The surface this nanobody covers on its target, the protein translation factor SUI1 homolog from Mesangiospermae, has two main parts. One is a loop near the N terminus, rich in phenylalanine, alanine and aspartate. The other is a largely hydrophobic patch with charged edges, formed by helices and neighboring loops. Every structure and outcome in this ranked series of variants is computed, so a change in binding is a prediction and never a measurement.

The target sequence: MSDLEAQIPSAFDPFADANADDSGAGTKDYVHIRIQQRNGRKSLTTVQGLKKEFSYNKILKDLKKEFCCNGTVVQDPELGQVIQLQGDQRKNASNFLVQAGIVKKEHIKIHGF

The starting nanobody: QWQLVESGGGLVQAGGSLRLSCTASGFLVSYQYMGWYRQTAGNEREWVAFIKSDGTIEYADSVKGRFTISRDNAKNTVYLQMNSLKPEDTAVYYCAARQYSRPREIHWGQGTPVTVSS

Predicted complex (target, then binder):
């Protein structure tokens, strides 16, 4: 954090502080994937807790393309952005997030099995 | 396993061009911090170019206007287009990926040598 003072301005290195980025208290937070069943309608899968640095709209676009499903990003005043997918996409969403390198499997909690 | 494989290096005359490729496996390049570094004999690796997951791009001052980083998400590949090459660009070029998730480790390719003759 304070190590930037000694660097020459033209010698910027975006990887120089990769291991020093430990200020993210929410880095131990889990990604929660839930199912919501609705009367007479298809289920909804929600993905909550992705890091803010990710583009949720990009992730949604990729999920919709990969699994041919409808979805949206909603804003929650307390939880931030939440991805909603039509249908039971819990396993598909989990697998994609891991394979893309977005989150490790041990940091995903799937609810409503 | 995360792997990076560089290609496209070689011998070229000053003023010439080369295009380096870095193909990734085990992750998607569009979700990680991707970059190019280079190393001359007896020196530390120096940063050359960087592309973030959101598409933000930065270059070292020594290569601005001559080098272009890009990526092709369908091929899971990052490129470095090097134009107007100078003898001082002679180096081994390394592709690098920084994990966006923890631990934020840096993964390196094997390197591809570039020689620019005067």
């Amino acid at each position: 954090m304070s190590d930037l003072e000694a660097q020459i301005p033209s010698a910027f290195d975006p990887f120089a502080d990769a291991n020093a980025d430990d200020s993210g208290a929410g880095t131990k937070d889990y990604v929660h994937i839930r199912i919501q069943q609705r009367n007479g309608r298809k289920s909804l899968t929600t993905v909550q807790g992705l890091k803010k640095e990710f583009s949720y709209n990009k992730i949604l676009k990729d999920l919709k393309k990969e699994f041919c499903c409808n979805g949206t990003v909603v804003q929650d005043p307390e939880l931030g952005q939440v991805i909603q997918l039509q249908g039971d996409q819990r396993k598909n969403a989990s697998n994609f997030l891991v394979q893309a390198g977005i989150v490790k499997k041990e940091h995903i909690k799937i609810h409503g099995f | 396993q995360w792997q990076l494989v560089e290609s496209g290096g070689g011998l070229v005359q000053a003023g010439g061009s080369l295009r380096l490729s870095c193909t990734a496996s085990g992750f998607l390049v569009s979700y990680q911090y991707m970059g190019w570094y280079r190393q001359t004999a007896g020196n530390e690796r120096e940063w050359v170019a960087f592309i973030k997951s959101d598409g933000t791009i930065e270059y070292a001052d020594s290569v601005k206007g001559r080098f272009t980083i890009s990526r092709d998400n369908a091929k899971n590949t990052v490129y470095l287009q090097m134009n107007s090459l100078k003898p001082e660009d002679t180096a081994v070029y390394y592709c690098a990926a920084r994990q966006y998730s923890r631990p934020r480790e840096i993964h390196w390719g094997q390197g591809t040598p570039v020689t620019v003759s005067s």

Residues are numbered sequentially along each chain, without an antibody numbering scheme. In the starting model, the binder's CDR1 lies against the helices, while its Y33, Y37, W47, F50 and part of CDR3 gather around target residues F12 to F15. Each step makes one mutation in the incumbent, the best design so far, and the mutation is kept only if it improves on that design.

The first step, L to G at position 28 in CDR1, underperforms in silico. Leucine rests against the target's F96 and A100 and makes a backbone hydrogen bond with A100. The variant cannot be placed reliably, plausibly because glycine both removes the hydrophobic side chain and loosens the loop.

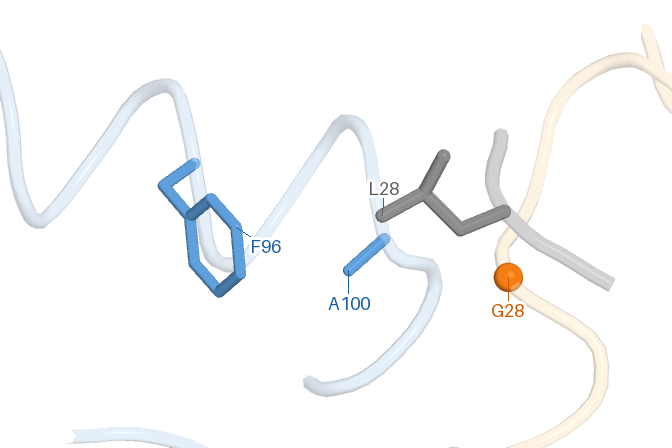
L to G at position 28 beside target F96 and A100, with the old side chain in gray, the new residue in orange and the target's residues in blue. Throughout, dashed lines are the polar contacts of just the one model drawn; some don't hold up in repeat predictions, and the text doesn't count them.

Y to V at position 31, also in CDR1, is predicted to be severely damaging. Tyrosine nestles among target F54, K58, I59, F96, A100 and I102 and hydrogen bonds to D62. Valine yields no dependable pose, and is probably too short to fill this pocket.

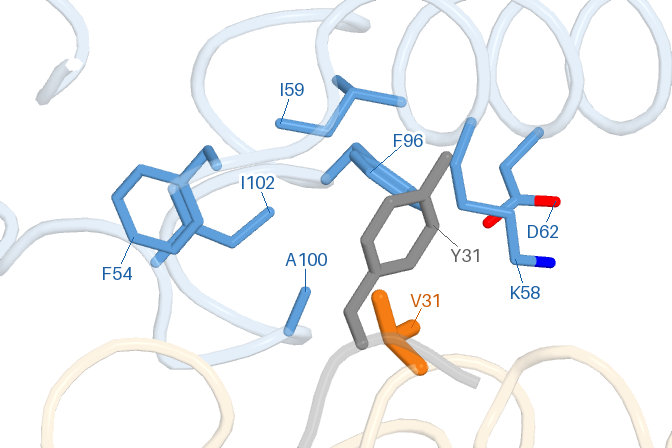
Y to V at position 31, among target F54, K58, I59, D62, F96, A100 and I102.

With Y to A at position 31, the design is far inferior by the score. Its placement is again uncertain, and a methyl group presumably replaces neither the ring's packing nor the bond to target D62.

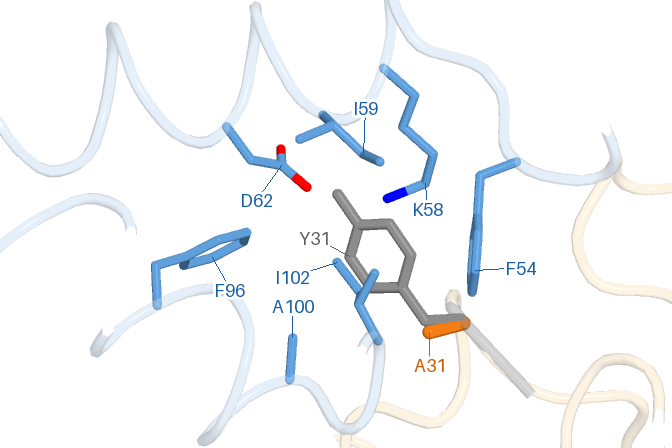
Y to A at position 31, laid onto the incumbent's pose, with target residues including F54, D62 and F96.

R to H at position 104 in CDR3 is predicted to be tolerated, without a gain. Arginine only grazes target A18, N19, D21 and E53, and histidine just brushes N19, so there seems little to lose. The binder's R102 picks up a contact with target K104, but the incumbent stands.

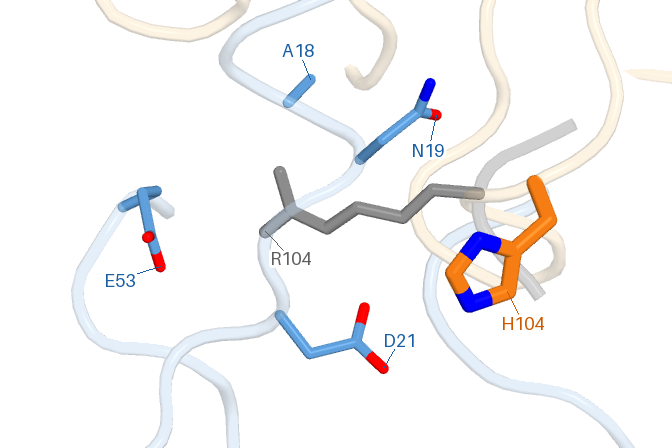
R to H at position 104, near target A18, N19, D21 and E53.

F to S at position 27 in CDR1 makes the nanobody less likely to bind, by the model. Phenylalanine scarcely reaches target Q99 and A100, so direct contacts do not explain the decline or the variant's uncertain pose. The ring may support the shape of CDR1.

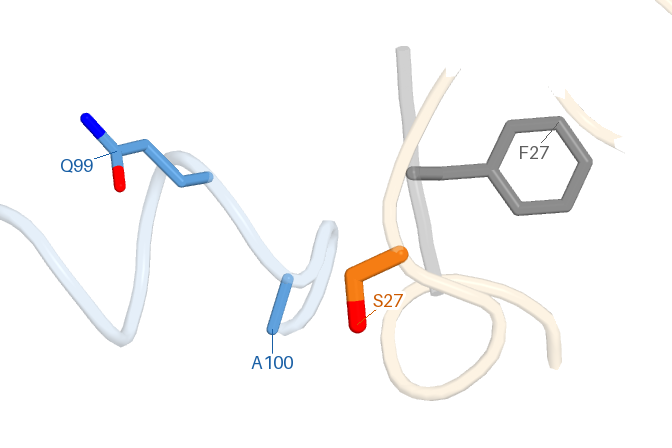
F to S at position 27, laid onto the incumbent's pose beside target Q99 and A100.

M to I at position 34 in CDR1 leaves the score about level and is not kept. Methionine skims target F15, while isoleucine has no consistent contact. Binder W47 loses its packing against target F12, and binder R98 its hydrogen bond to the backbone of target P14, apparently at little cost.

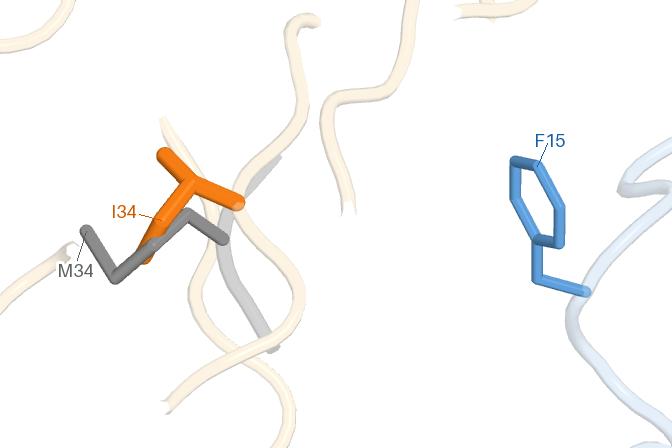
M to I at position 34, near target F15.

Q to F at position 32 in CDR1 underperforms the incumbent in silico. Glutamine hydrogen bonds to the target backbone at A100 and G101, which a phenyl ring cannot do. That loss may matter in this design, though the variant has no trustworthy pose to confirm it.

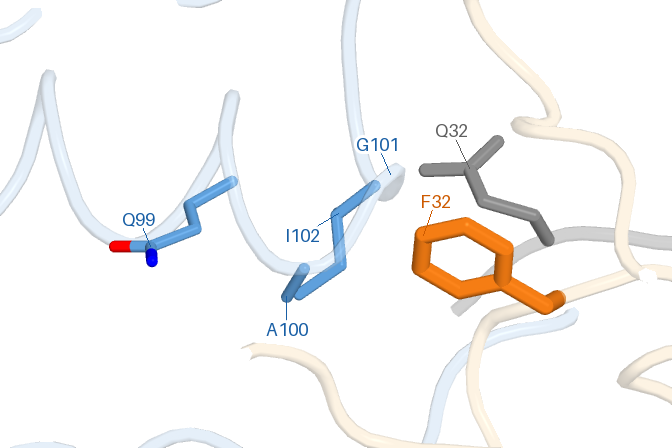
Q to F at position 32, beside target Q99, A100, G101 and I102.

S to I at position 30 in CDR1 is inferior by the score. Serine hydrogen bonds to target K58, and the isoleucine variant finds no clear placement. A branched hydrocarbon is probably a poor partner for the lysine's charged tip.

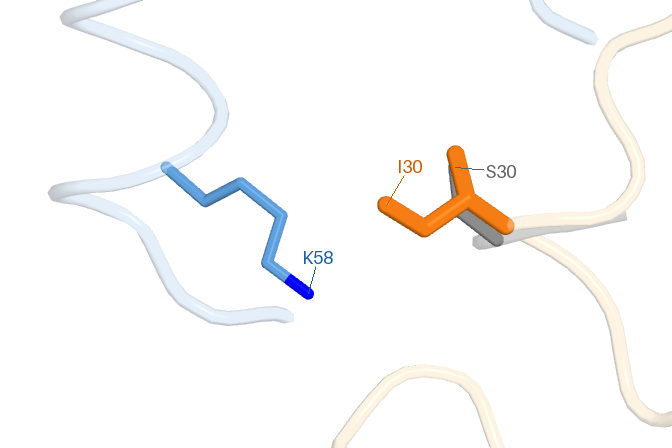
S to I at position 30, beside target K58.

Y to F at position 31 is predicted to be damaging, though less so than valine or alanine. The mutation removes only the hydroxyl that bonds to target D62, yet the pose becomes uncertain. Together, these substitutions suggest that both ring and hydroxyl contribute.

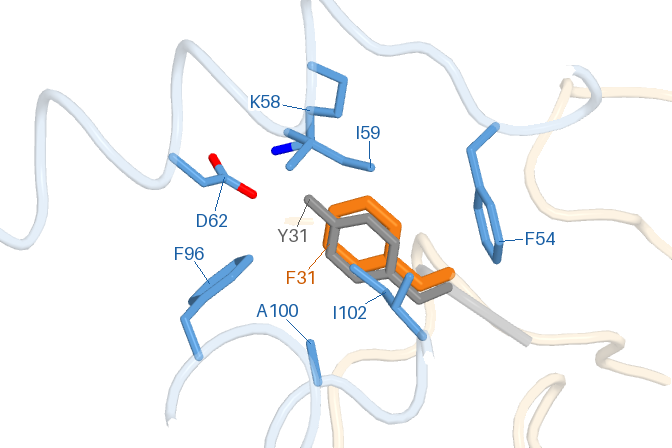
Y to F at position 31, with target residues including F54, K58, D62 and F96.

After S to P at position 30, binding is less likely, by the model, and no reliable pose emerges. Proline lacks the hydroxyl that meets target K58, and may also strain the loop.

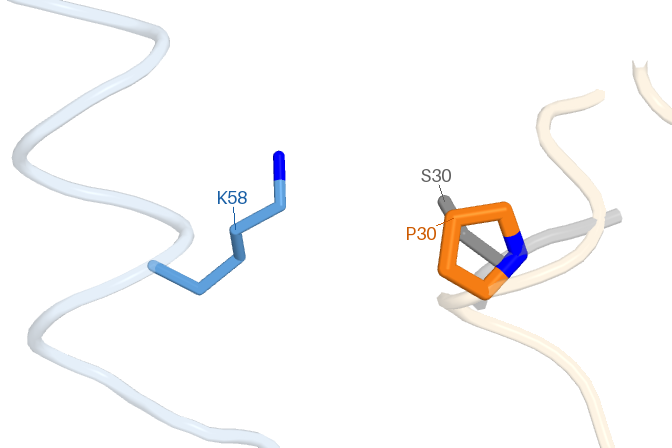
S to P at position 30, beside target K58.

S to D at position 30 performs on a par with the incumbent in silico, so serine stays. Aspartate lies against target K58 and forms a salt bridge with it, but also sits near the target's negative D62. Attraction and repulsion may roughly cancel.

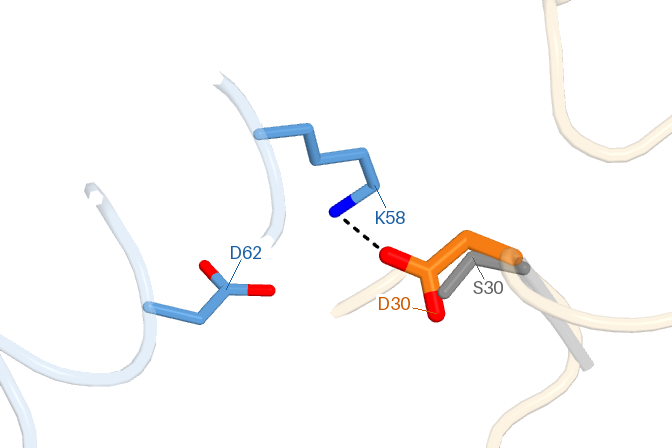
S to D at position 30, with target K58 and D62.

G to L at position 26 in CDR1 is predicted to be neutral and is not carried forward. Either residue only brushes target Q99, but the pose shifts. Binder S53, D54 and Q99 gain contacts with target F54, E53 and G101, respectively. Meanwhile binder L28 lets go of target A100, and binder Q32 loses its bond to target G101, in what looks like an even trade.

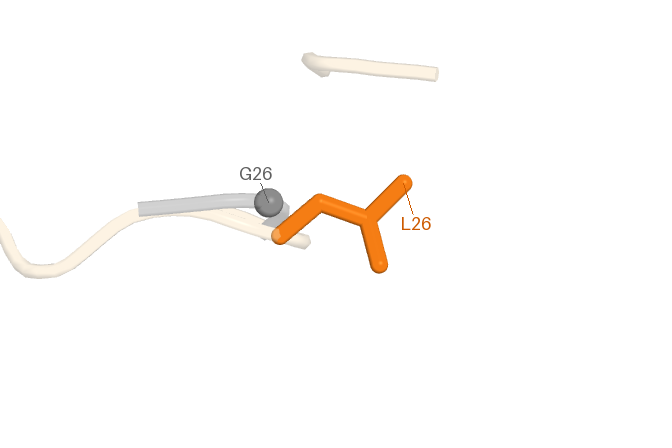
G to L at position 26, with the old binder laid onto the new pose and no target residue close enough to draw.

Y to P at position 100 in CDR3 outperforms the incumbent by a wide margin in silico, and this variant takes its place. Proline touches the same target residues as tyrosine, E53 and F54, but the binder settles differently. Its Q99 now lies against target F54 and hydrogen bonds to the backbone of I102, and its S101 reaches target K51. Binder Y31 gives up contact with target F54, and binder R98 its bond to target P14. Because proline restricts the backbone, a reasonable inference is that it holds CDR3 in a shape that lets its neighbors engage.

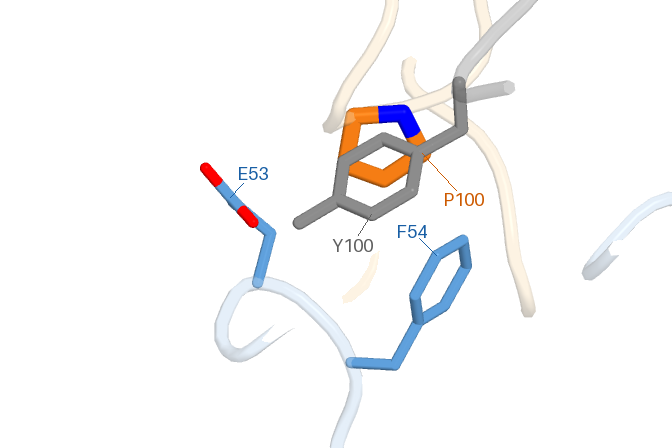
Y to P at position 100, against target E53 and F54.

On this new background, Q to M at position 32 is superior by the score and joins P100 in the incumbent. Methionine trades the hydrogen bonds to target A100 and G101 for packing against G101, while binder R104 stops packing against target D22. Glycine leaves its backbone exposed, which may suit a flexible nonpolar side chain, especially now that binder Q99 bonds to the backbone next door.

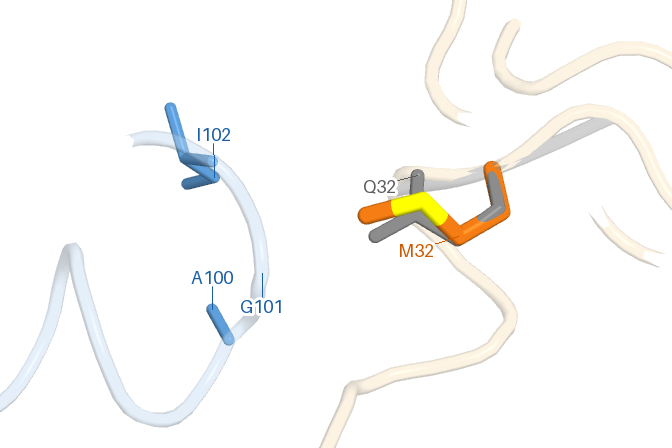
Q to M at position 32, beside target A100, G101 and I102.

R to K at position 104 makes no clear difference to the score, and arginine remains. In this incumbent it rests on target A18 and forms a salt bridge with D22, whereas lysine simply lies against D22. That particular salt bridge appears dispensable.

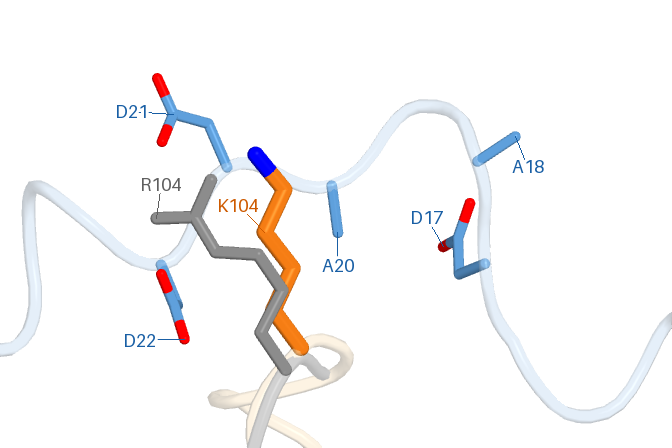
R to K at position 104, near target D17, A18, A20, D21 and D22.

Y to F at position 33 in CDR1 is predicted to be tolerated, leaving the incumbent unchanged. Both rings sit against target F15, so this hydroxyl, unlike the one at position 31, seems to add little.

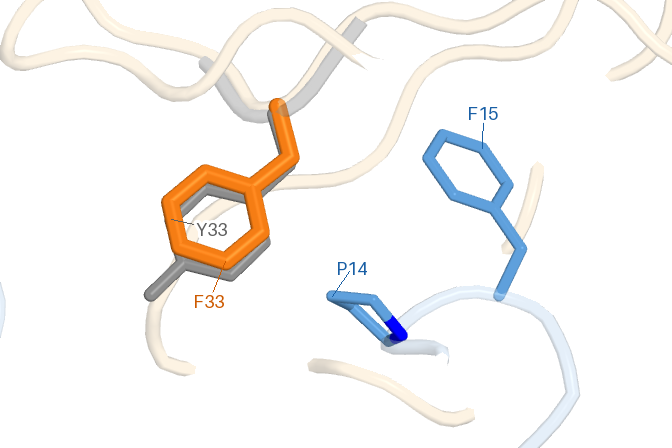
Y to F at position 33, beside target P14 and F15.

With F to Y at position 50 in CDR2, the nanobody is about as likely to bind, by the model, and phenylalanine stays. Tyrosine keeps the contact with target P14 and adds F15, while binder Y33 reaches target A18 and binder W47 reaches target F15. The extra contacts bring no evident benefit.

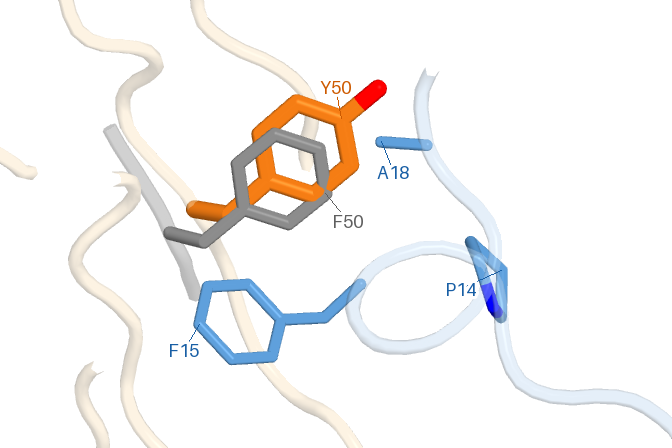
F to Y at position 50, with target P14, F15 and A18.

M to F at position 32 roughly matches the incumbent in silico, so methionine is retained. Both side chains cover target G101, and binder P103 gains a contact with target A18. Phenylalanine underperforms glutamine in the starting design but keeps pace with methionine here, which suggests that this position's preference depends on the pose that comes with P100.

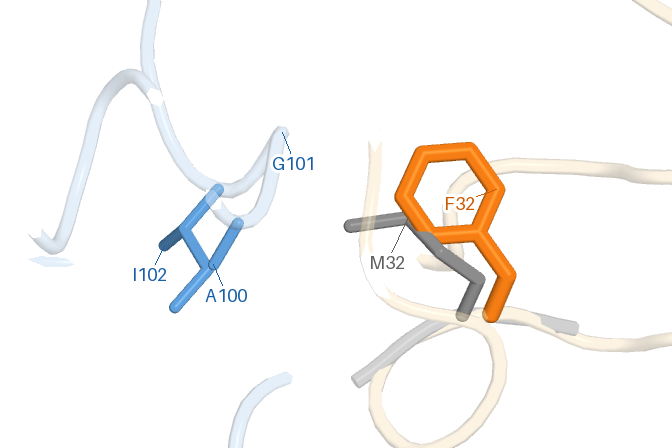
M to F at position 32, beside target A100, G101 and I102.

The best design of the series carries Y to P at position 100 and Q to M at position 32. It is far superior to the start by the score, and its interface is predicted with moderate confidence.

Its sequence: QWQLVESGGGLVQAGGSLRLSCTASGFLVSYMYMGWYRQTAGNEREWVAFIKSDGTIEYADSVKGRFTISRDNAKNTVYLQMNSLKPEDTAVYYCAARQPSRPREIHWGQGTPVTVSS

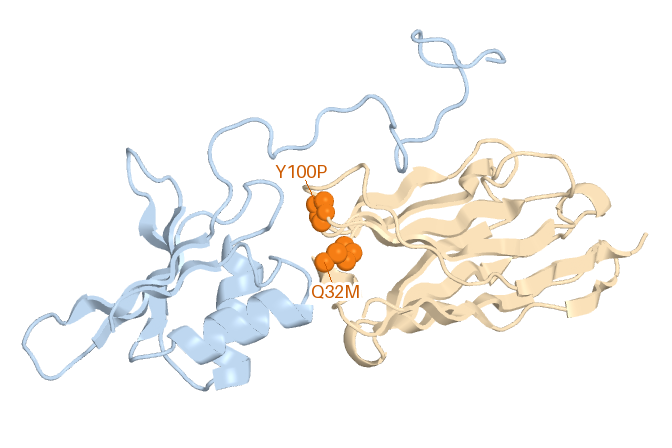
The whole final complex, with the target in pale blue, the binder in pale orange and the side chains that differ from the start as orange spheres.

On the target's helices, the predictions favor a tyrosine at binder position 31, with its ring in the hydrophobic pocket and its hydroxyl at target D62. Around it they favor the hydrophobic L28 and F27, and a small polar residue at position 30, serine or aspartate, to meet target K58. The changes to avoid are shrinking positions 27, 28 or 31, removing the hydroxyl of Y31, and putting isoleucine or proline at position 30.

Beside target E53 and F54, the predictions strongly favor proline over tyrosine at binder position 100, with binder Q99 bonding to the target backbone. Once that proline is present, they prefer a nonpolar residue at position 32, methionine or phenylalanine, over target G101. The target's N-terminal loop meets the binder's aromatic Y33, Y37, W47 and F50, of which Y37 and W47 are untested. Either phenylalanine or tyrosine serves at positions 33 and 50, and positions 26, 34 and 104 accept the substitutions tried with no clear change in predicted binding.